# Nanobody edits at a helical surface of MBF1

The target is transcription factor MBF1 from Pleistophoridae, or possibly one domain of it. Its binding site poses a mixed chemical problem: a few nonpolar side chains lie among lysines, glutamates and exposed backbone groups. A binder has to cover the greasy parts while leaving the polar groups either paired or in water.

Target sequence: MSDQDTKPLIIKKYVKKSVKQEEEVSRLVKLDVKGTKIMVHARENMKMTQKDLAGKINKPVSVVRDIEKGEEVERSVVEMVEKTLGVKVLGGK

Starting nanobody (VHH): QVQLVESGGGLVQVGGSLRLSCVVSGSVPNFNGLGWYRQAPGKRREMVADINVIGDTDYAGSVKGRFTISRDNAKKTSYLQMNNVKPEDTGVYYCRLGYPDAYWGQGTQVTVSS

Here is the predicted structure of the unmutated complex.
Amino acid sequence: MSDQDTKPLIIKKYVKKSVKQEEEVSRLVKLDVKGTKIMVHARENMKMTQKDLAGKINKPVSVVRDIEKGEEVERSVVEMVEKTLGVKVLGGK
Amino acid sequence: QVQLVESGGGLVQVGGSLRLSCVVSGSVPNFNGLGWYRQAPGKRREMVADINVIGDTDYAGSVKGRFTISRDNAKKTSYLQMNNVKPEDTGVYYCRLGYPDAYWGQGTQVTVSS
């Protein structure tokens, strides 16, 4: 007879240090699912490819592609995207 | 060049309804973030409603439940349905396009009479 090793997890709070790692939230951000949808819809509504948008913000196309995938990016880059597209993507609006 | 033209303003009685329209035109219109603002004489222009490119809406507390913003992307038009209007709704209503910098229409007057 085999057992499942199901020890109770007593130490869930010990990871507070990793949660308190100040990710410099003011510098690095991720778009949530709503934010990426807004960005893609706004870009497409303006008839722009990812490359077109990258050119307007003076960044490689990979940067735009990564933002739309929800990857971490500098907040300042997202702000340039917001200004170019005329939408707010951080905060879900 | 982007141009916003409001219409549908006028005189409406307290408790009545009025529908404002804003048609956006231009060579490369940024028809993404839309809003309605209003300004009464001697007051600052205030937000009334906005709607984003995916249809999410937000309203000033003073109009919530009475006003509805909507958009028709095919017609590049924003609408503000004003129901159960009150005297404090009197003012010039402006259509807004864009964030953080905005294009504005010329405004349409709404006057609520008792």
């Amino acid at each position: 007879m085999s057992d499942q090793d199901t020890k109770p997890l007593i130490i869930k709070k010990y990871v507070k240090k990793s949660v308190k790692q100040e990710e410099e939230v003011s510098r690095l951000v991720k778009l949530d699912v709503k934010g990426t949808k807004i960005m893609v819809h706004a870009r497409e509504n303006m008839k722009m490819t990812q490359k077109d948008l990258a050119g307007k913000i003076n960044k490689p196309v990979s940067v735009v592609r990564d933002i739309e995938k929800g990857e971490e990016v500098e907040r300042s880059v997202v702000e340039m995207v917001e200004k170019t597209l005329g939408v707010k993507v951080l905060g879900g609006k | 060049q982007v141009q916003l033209v409001e219409s549908g303003g006028g005189l409406v009685q307290v408790g009545g309804s009025l529908r404002l329209s804003c048609v956006v035109s231009g060579s490369v219109p940024n028809f993404n973030g839309l809003g309605w603002y209003r300004q009464a004489p001697g007051k600052r222009r205030e937000m009334v409603a906005d709607i984003n490119v995916i249809g999410d809406t937000d309203y000033a507390g003073s109009v919530k439940g009475r006003f509805t913003i909507s958009r028709d992307n095919a017609k590049k038009t924003s609408y503000l349905q004003m129901n159960n209007v009150k005297p404090e709704d009197t003012g010039v209503y402006y259509c807004r396009l864009g964030y953080p910098d905005a294009y504005w229409g010329q405004g349409t007057q709404v006057t609520v009479s008792s």

Every structure here is computed, and each change in binding is a model's assessment of the predicted interface, with nothing measured. Numbering runs sequentially along each chain, with no antibody scheme applied.

At the start, the binder's CDR1 lies against target A42, N45, M46, L85 and V87. CDR2 covers target I38, H41 and A42 and forms salt bridges with K34 and K93, while CDR3 meets target E82, K83 and G86 to K88. Every edit is on the binder, and each variant is made from and compared with the running best, initially the starting nanobody.

## V53->S

V53->S in CDR2 is expected to reduce affinity sharply. Valine packs against target I38, H41 and A42, whereas the serine variant has no reliable pose. A small hydroxyl side chain is probably a poor cover for this largely nonpolar patch. Valine stays.

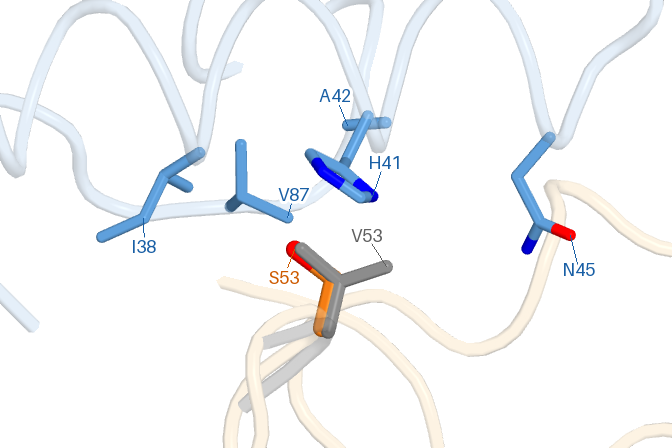
V53->S laid onto the earlier pose near target I38, H41 and A42, with the old side chain gray, the new one orange and target residues blue. Here and below, any dashes link polar atoms that lie close in one sampled model; the description keeps to bonds found in a majority of the models.

## D58->R

With D58->R in CDR2, predicted affinity is essentially unchanged. Aspartate forms a salt bridge with target K93, which arginine only grazes. Since reversing the charge costs so little, this pairing with the target's last residue seems dispensable. The edit is not kept.

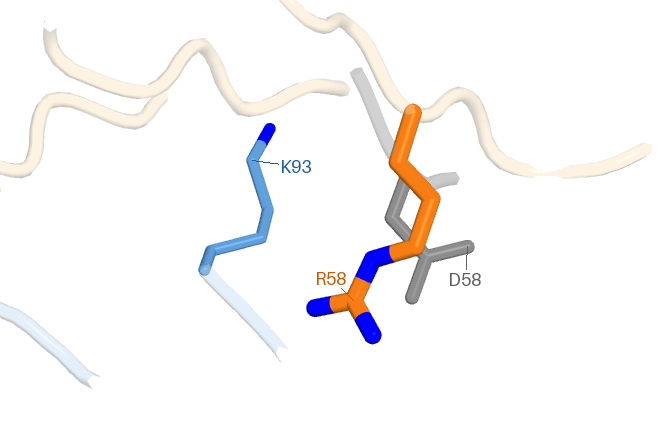
D58->R beside target K93.

## N52->A

A large loss of affinity is expected from N52->A in CDR2. Asparagine makes only glancing contact with target I38 and K93, yet with alanine the model cannot place the binder confidently. Those contacts do not explain the loss; the amide may help shape the loop. N52 is retained.

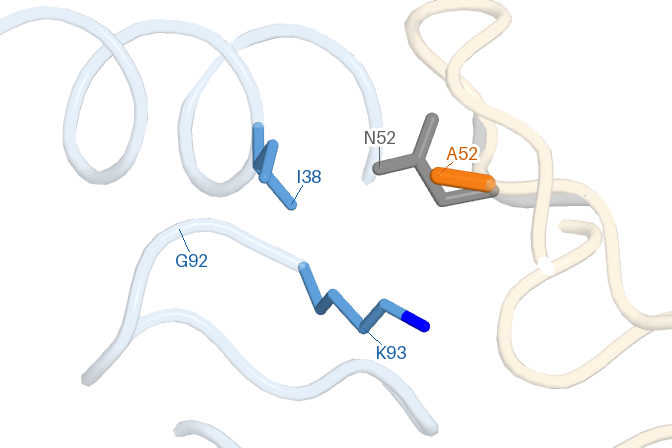
N52->A laid onto the earlier pose, with target I38, G92 and K93.

## V53->Y

V53->Y in CDR2 is expected to reduce affinity. Valine's fit against target I38, H41 and A42 gives way to an uncertain pose. Tyrosine offers plenty of nonpolar surface, but its ring may be too bulky so close to the helix. The running best stands.

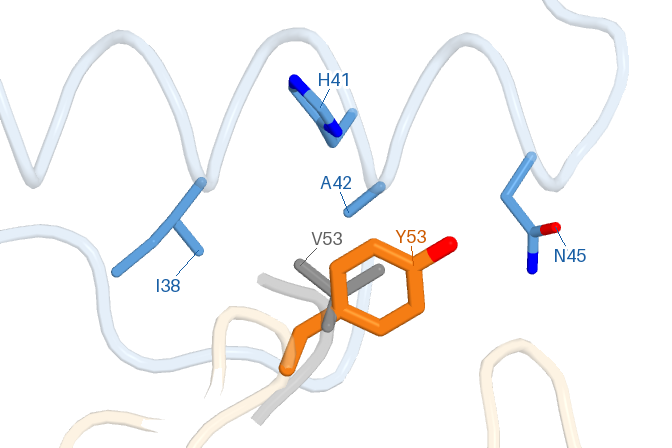
V53->Y with target I38, H41, A42 and N45.

## Y99->D

Predicted affinity falls with Y99->D in CDR3. Tyrosine rests on target E82, V87 and K88, and its backbone hydrogen-bonds to that of G86. The aspartate variant cannot be placed with confidence, plausibly because it removes a broad packing surface and brings negative charge near target E82. Tyrosine remains.

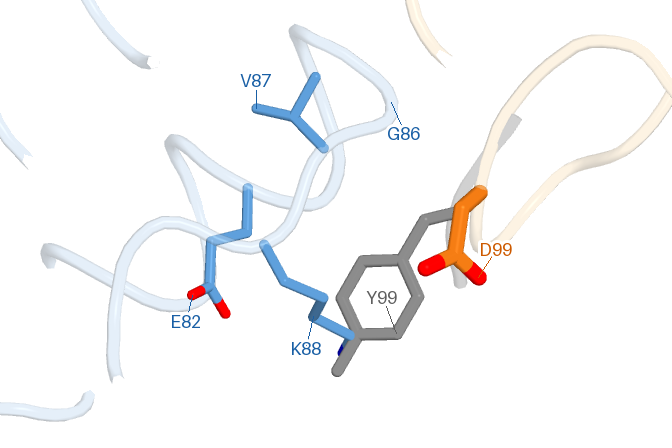
Y99->D with target E82, G86, V87 and K88.

## I54->Q

The CDR2 edit I54->Q is expected to reduce affinity greatly. Isoleucine lies against target I38 and H41, while glutamine yields no dependable pose. Burying an amide carries a cost in lost hydration, which this patch probably cannot repay. The edit is dropped.

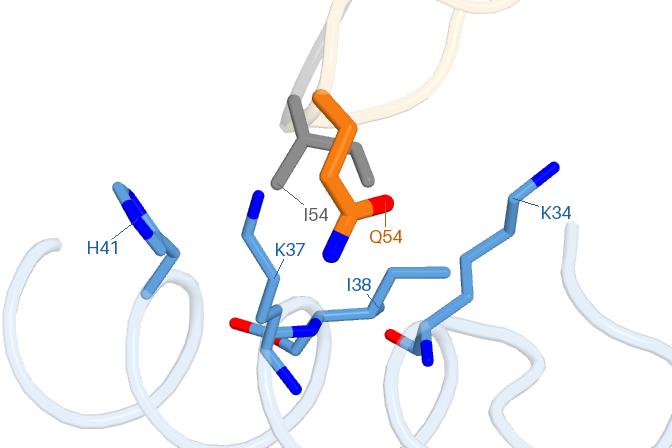
I54->Q laid onto the earlier pose, with target K34, K37, I38 and H41.

## G98->Y

For G98->Y in CDR3, the expectation is reduced affinity. Glycine just brushes target G86, and with tyrosine the binding geometry becomes uncertain. There may be little room for a side chain, or the loop may need glycine's backbone freedom. Glycine is kept.

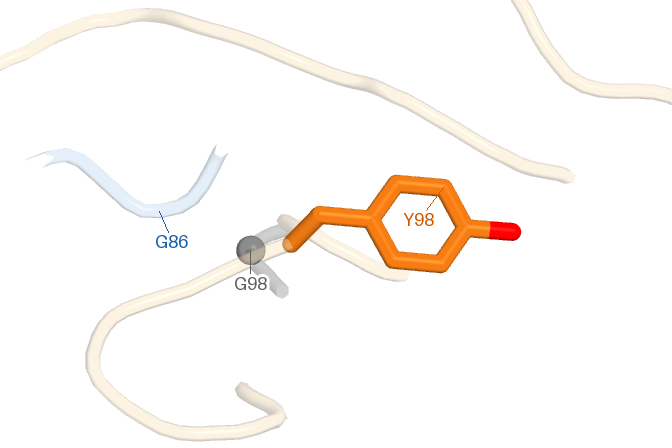
G98->Y near target G86.

## G33->Q

G33->Q in CDR1 is expected to enhance affinity greatly. Glycine lightly touches target G86 and V87, and glutamine extends that faint contact to K88. Meanwhile, binder D58 loses its salt bridge with target K93. These contacts do not account for so large a gain, though glutamine might steady CDR1 or fill space beside the target loop. This variant becomes the running best.

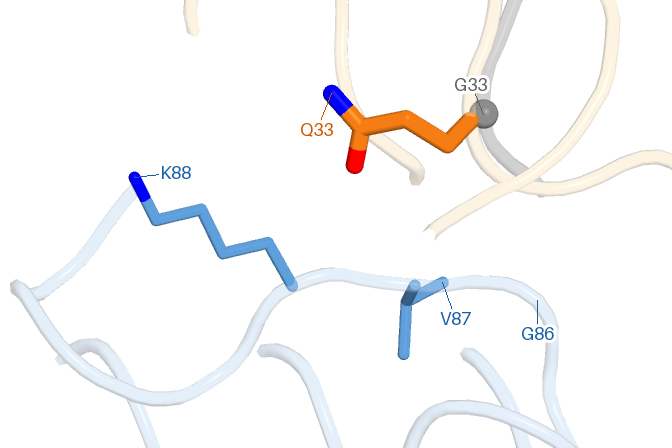
G33->Q with target G86, V87 and K88.

## N30->S, L34->I and P100->R

Together, N30->S and L34->I in CDR1 and P100->R in CDR3 are expected to enhance affinity. Asparagine at 30 packs on target M46 and L85; serine keeps the M46 contact and hydrogen-bonds to the L85 backbone. Neither side chain at binder position 34 touches the target consistently. Proline at 100 only skims target E82 and K83, whereas arginine lies along E79, E82 and K83 and forms salt bridges with both glutamates.

Elsewhere, binder N32 and Q33 gain hydrogen bonds to the backbones of target A42 and K88, respectively. Binder D101 settles against target K83, and V53 stops packing on target I38. Both the charge pairing and the added hydrogen bonds could help, but no single edit can be credited. All three are carried forward.

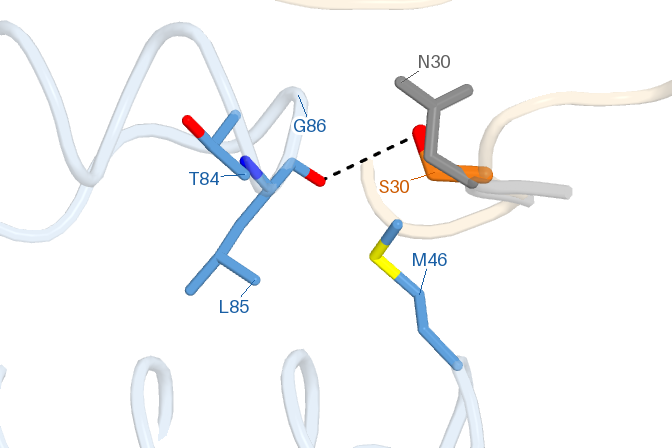
N30->S with target M46, T84, L85 and G86.

## P29->R

P29->R in CDR1 leaves expected affinity about where it was. Proline has a marginal contact with target M46, and arginine ends up near the like charge of target K56. Any repulsion may be softened by water at the edge of the interface. The running best keeps proline.

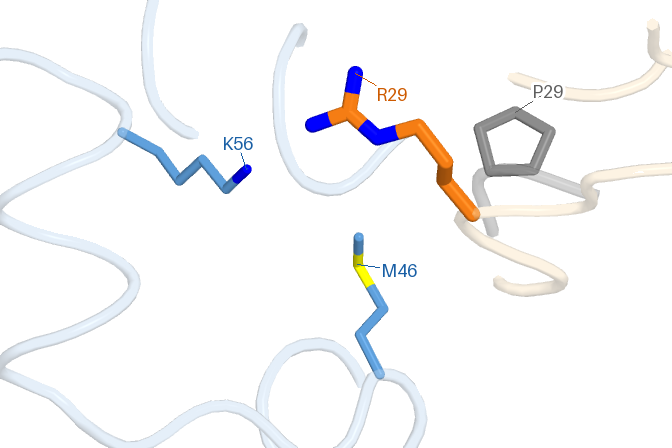
P29->R with target M46 and K56.

## P29->L, D56->G and R100->K

Combining P29->L in CDR1, D56->G in CDR2 and R100->K in CDR3 is expected to reduce affinity steeply. Like proline, leucine makes only light contact, here with target N45 and M46. Glycine gives up aspartate's packing and salt bridge with target K34. Lysine still pairs with target E82, but lacks arginine's bridge to E79 and its packing across that helix.

Binder Y99 gains contact with target G86. The two lost salt bridges are plausible causes of the decline, although their shares cannot be separated. None of these edits is kept.

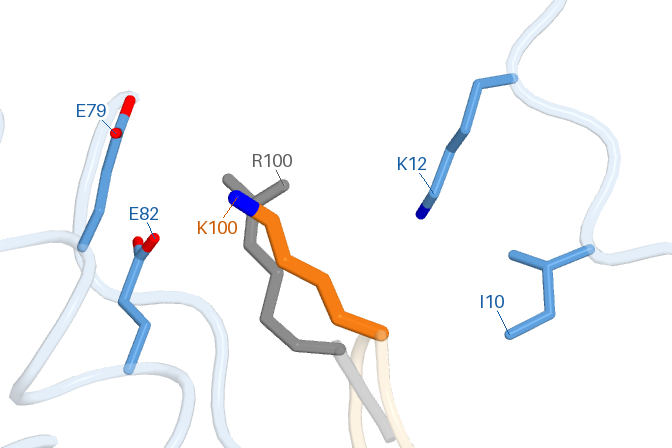
R100->K with the old binder laid onto the new pose, near target I10, K12, E79 and E82.

## G98->I

A marked drop in affinity is predicted for G98->I in CDR3. Isoleucine, like glycine, hardly reaches target G86. However, binder R100 loses its packing and salt bridge with target E79, and binder F31 loses its backbone hydrogen bond to target N45. As with tyrosine, a bulky side chain here seems to disturb how the loops sit. Glycine stays.

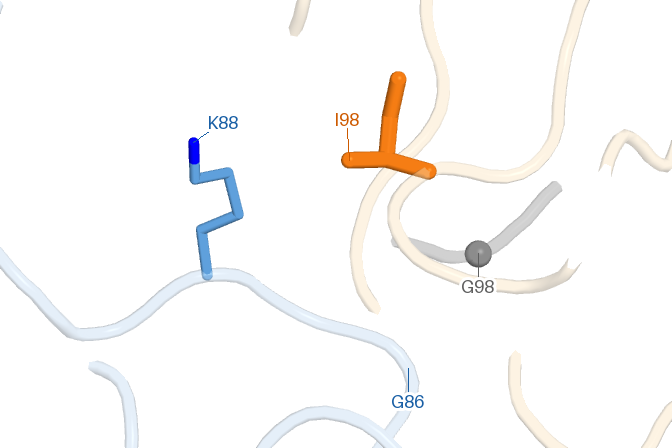
G98->I with target G86 and K88.

## D56->Q

On its own, D56->Q in CDR2 is expected to reduce affinity substantially. Aspartate packs against target K34 and pairs with its charge, while neutral glutamine merely grazes K34 and I38. Binder R100 also stops packing on target E82. This result, in line with the earlier variant containing D56->G, suggests that the K34 salt bridge is important. Aspartate is retained.

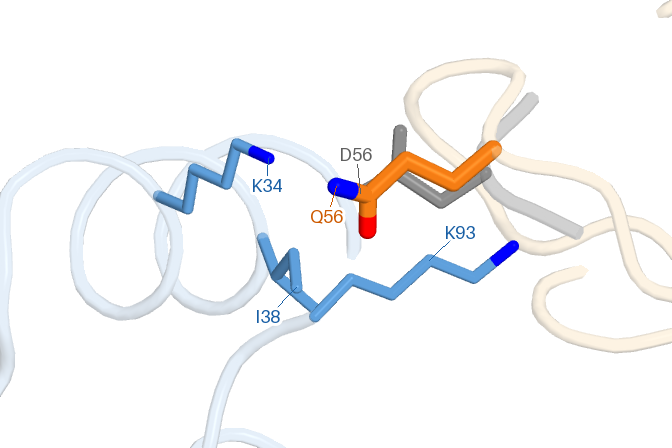
D56->Q with target K34, I38 and K93.

## G55->D

Affinity is expected to rise with G55->D in CDR2. Neither residue has a steady contact with the target, but binder framework residue N73 gains a hydrogen bond to target N45. The effect is probably indirect, perhaps through the shape of the CDR2 turn or a general attraction to the lysine-rich target. This variant is the new running best.

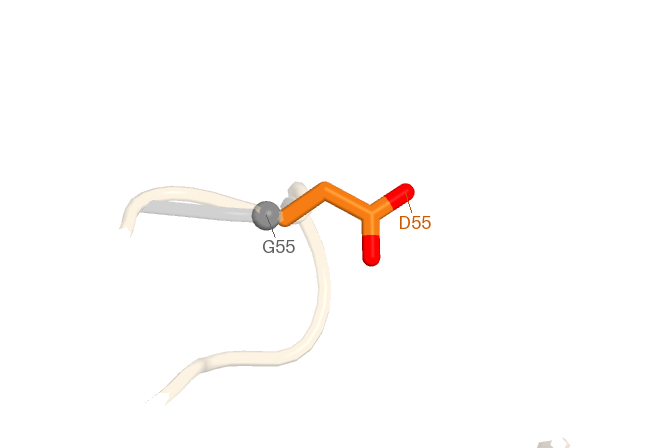
G55->D, with no target residue close enough to be drawn.

## F31->E

The model predicts much weaker binding for F31->E in CDR1. Phenylalanine's backbone hydrogen-bonds to target N45, which glutamate scarcely contacts. Three more hydrogen bonds disappear: binder S30 to target L85, binder N32 to target A42, and binder N73 to target N45. Glutamate has the same backbone groups, so the ring probably serves to hold CDR1 in shape. The edit is discarded.

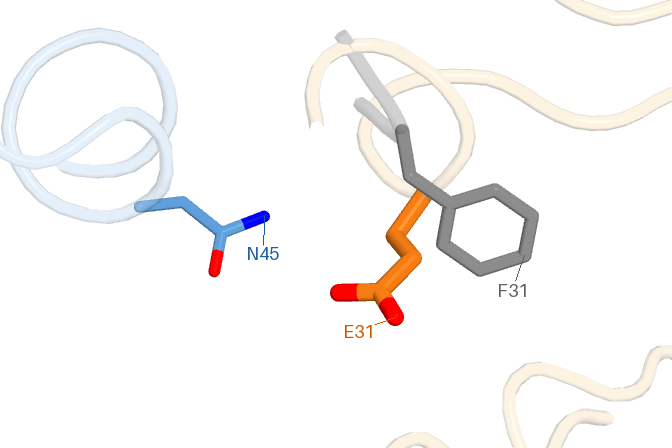
F31->E beside target N45.

## V53->R

V53->R in CDR2 is expected to reduce affinity severely. In the running best, valine sits against target H41, A42 and N45; with arginine, no trustworthy pose emerges. A long, charged side chain likely suits neither the space nor the chemistry here. Valine remains.

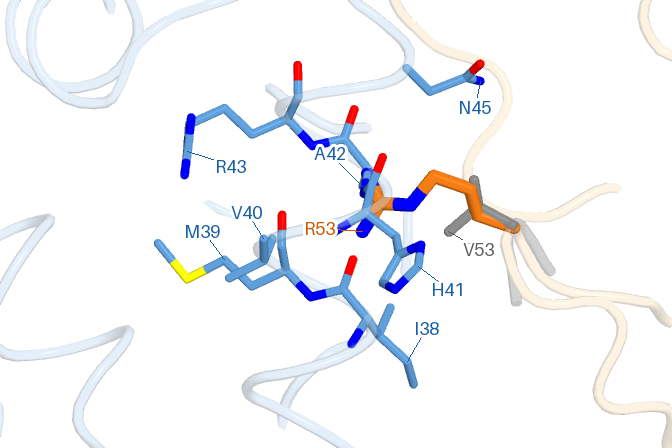
V53->R laid onto the earlier pose, along target I38 to R43 and N45.

## N32->Y, V53->F and D101->Q

Expected affinity falls a long way with N32->Y in CDR1, V53->F in CDR2 and D101->Q in CDR3. Beforehand, N32 hydrogen-bonds to target N45 and the A42 and L85 backbones, and packs on A42 and V87. V53 covers target H41, A42 and N45, and D101 packs and forms a salt bridge with target K83.

The variant's pose is too uncertain to assign new contacts. Two added rings could crowd the area around target A42, and glutamine removes a charge, but the effects cannot be disentangled. The running best is unchanged.

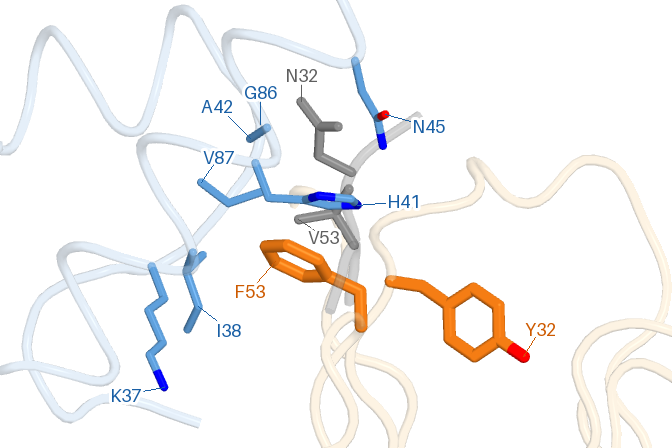
V53->F and N32->Y with target I38, H41, A42, N45, G86 and V87.

## V53->A

With V53->A in CDR2, reduced affinity is expected. Alanine keeps valine's contacts with target H41 and A42 but no longer packs on N45. Binder N52 gains packing on target I38, while binder N73 loses its hydrogen bond to target N45. A methyl group appears to have suitable chemistry but too little volume. Valine is kept.

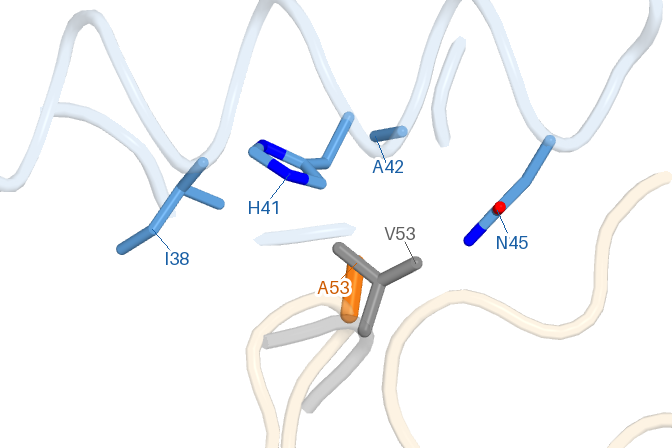
V53->A with target I38, H41, A42 and N45.

## I54->N

I54->N in CDR2 is expected to reduce affinity heavily. Isoleucine now rests on target K37, I38 and H41, and the asparagine variant has no well-defined pose. Two amides of different length fare similarly here, which points to a need for nonpolar packing. The edit is not adopted.

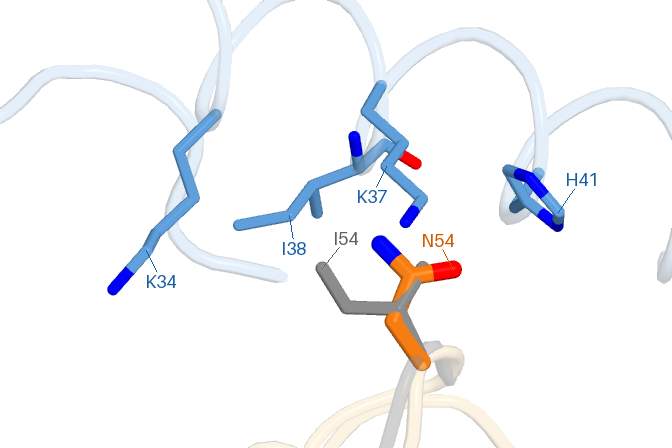
I54->N laid onto the earlier pose, with target K34, K37, I38 and H41.

## The final design

The best design overall carries N30->S, G33->Q, L34->I, G55->D and P100->R. Its interface is predicted with confidence, and its expected affinity is far above that of the starting nanobody.

Final sequence: QVQLVESGGGLVQVGGSLRLSCVVSGSVPSFNQIGWYRQAPGKRREMVADINVIDDTDYAGSVKGRFTISRDNAKKTSYLQMNNVKPEDTGVYYCRLGYRDAYWGQGTQVTVSS

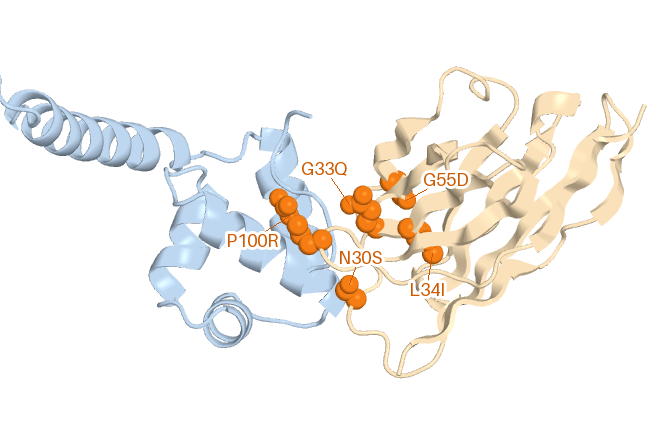
The whole final complex, with the target pale blue, the binder pale orange and the side chains that differ from the start as orange spheres.

## What this target wants from a binder

The predictions favor branched, nonpolar side chains against the target helix running from K37 to N45: valine at binder position 53 and isoleucine at 54. Position 53 looks selective for size as well, since both alanine and tyrosine fall short of valine.

Beside that patch, they favor a hydrogen-bond network. Binder S30, N32 and Q33 engage target backbone at A42, L85 and K88, while N32, N73 and the F31 backbone converge on target N45. Q33 brings the largest predicted gain, and binder Y99 supplies an aromatic surface over target E82, V87 and K88.

Among the charge pairs, binder D56 with target K34 has the clearest support. Binder R100 with target E79 and E82, and binder D101 with target K83, also feature in the best model, though neither is tested alone. Binder positions 29 and 58 tolerate arginine without predicted benefit.

Finally, the predictions favor keeping binder F31, N52, D55 and G98, which seem to act indirectly. They argue against polar or charged side chains at 53 and 54, bulk at 53 or 98, acidic replacements at 31 or 99, and loss of the negative charge at 56.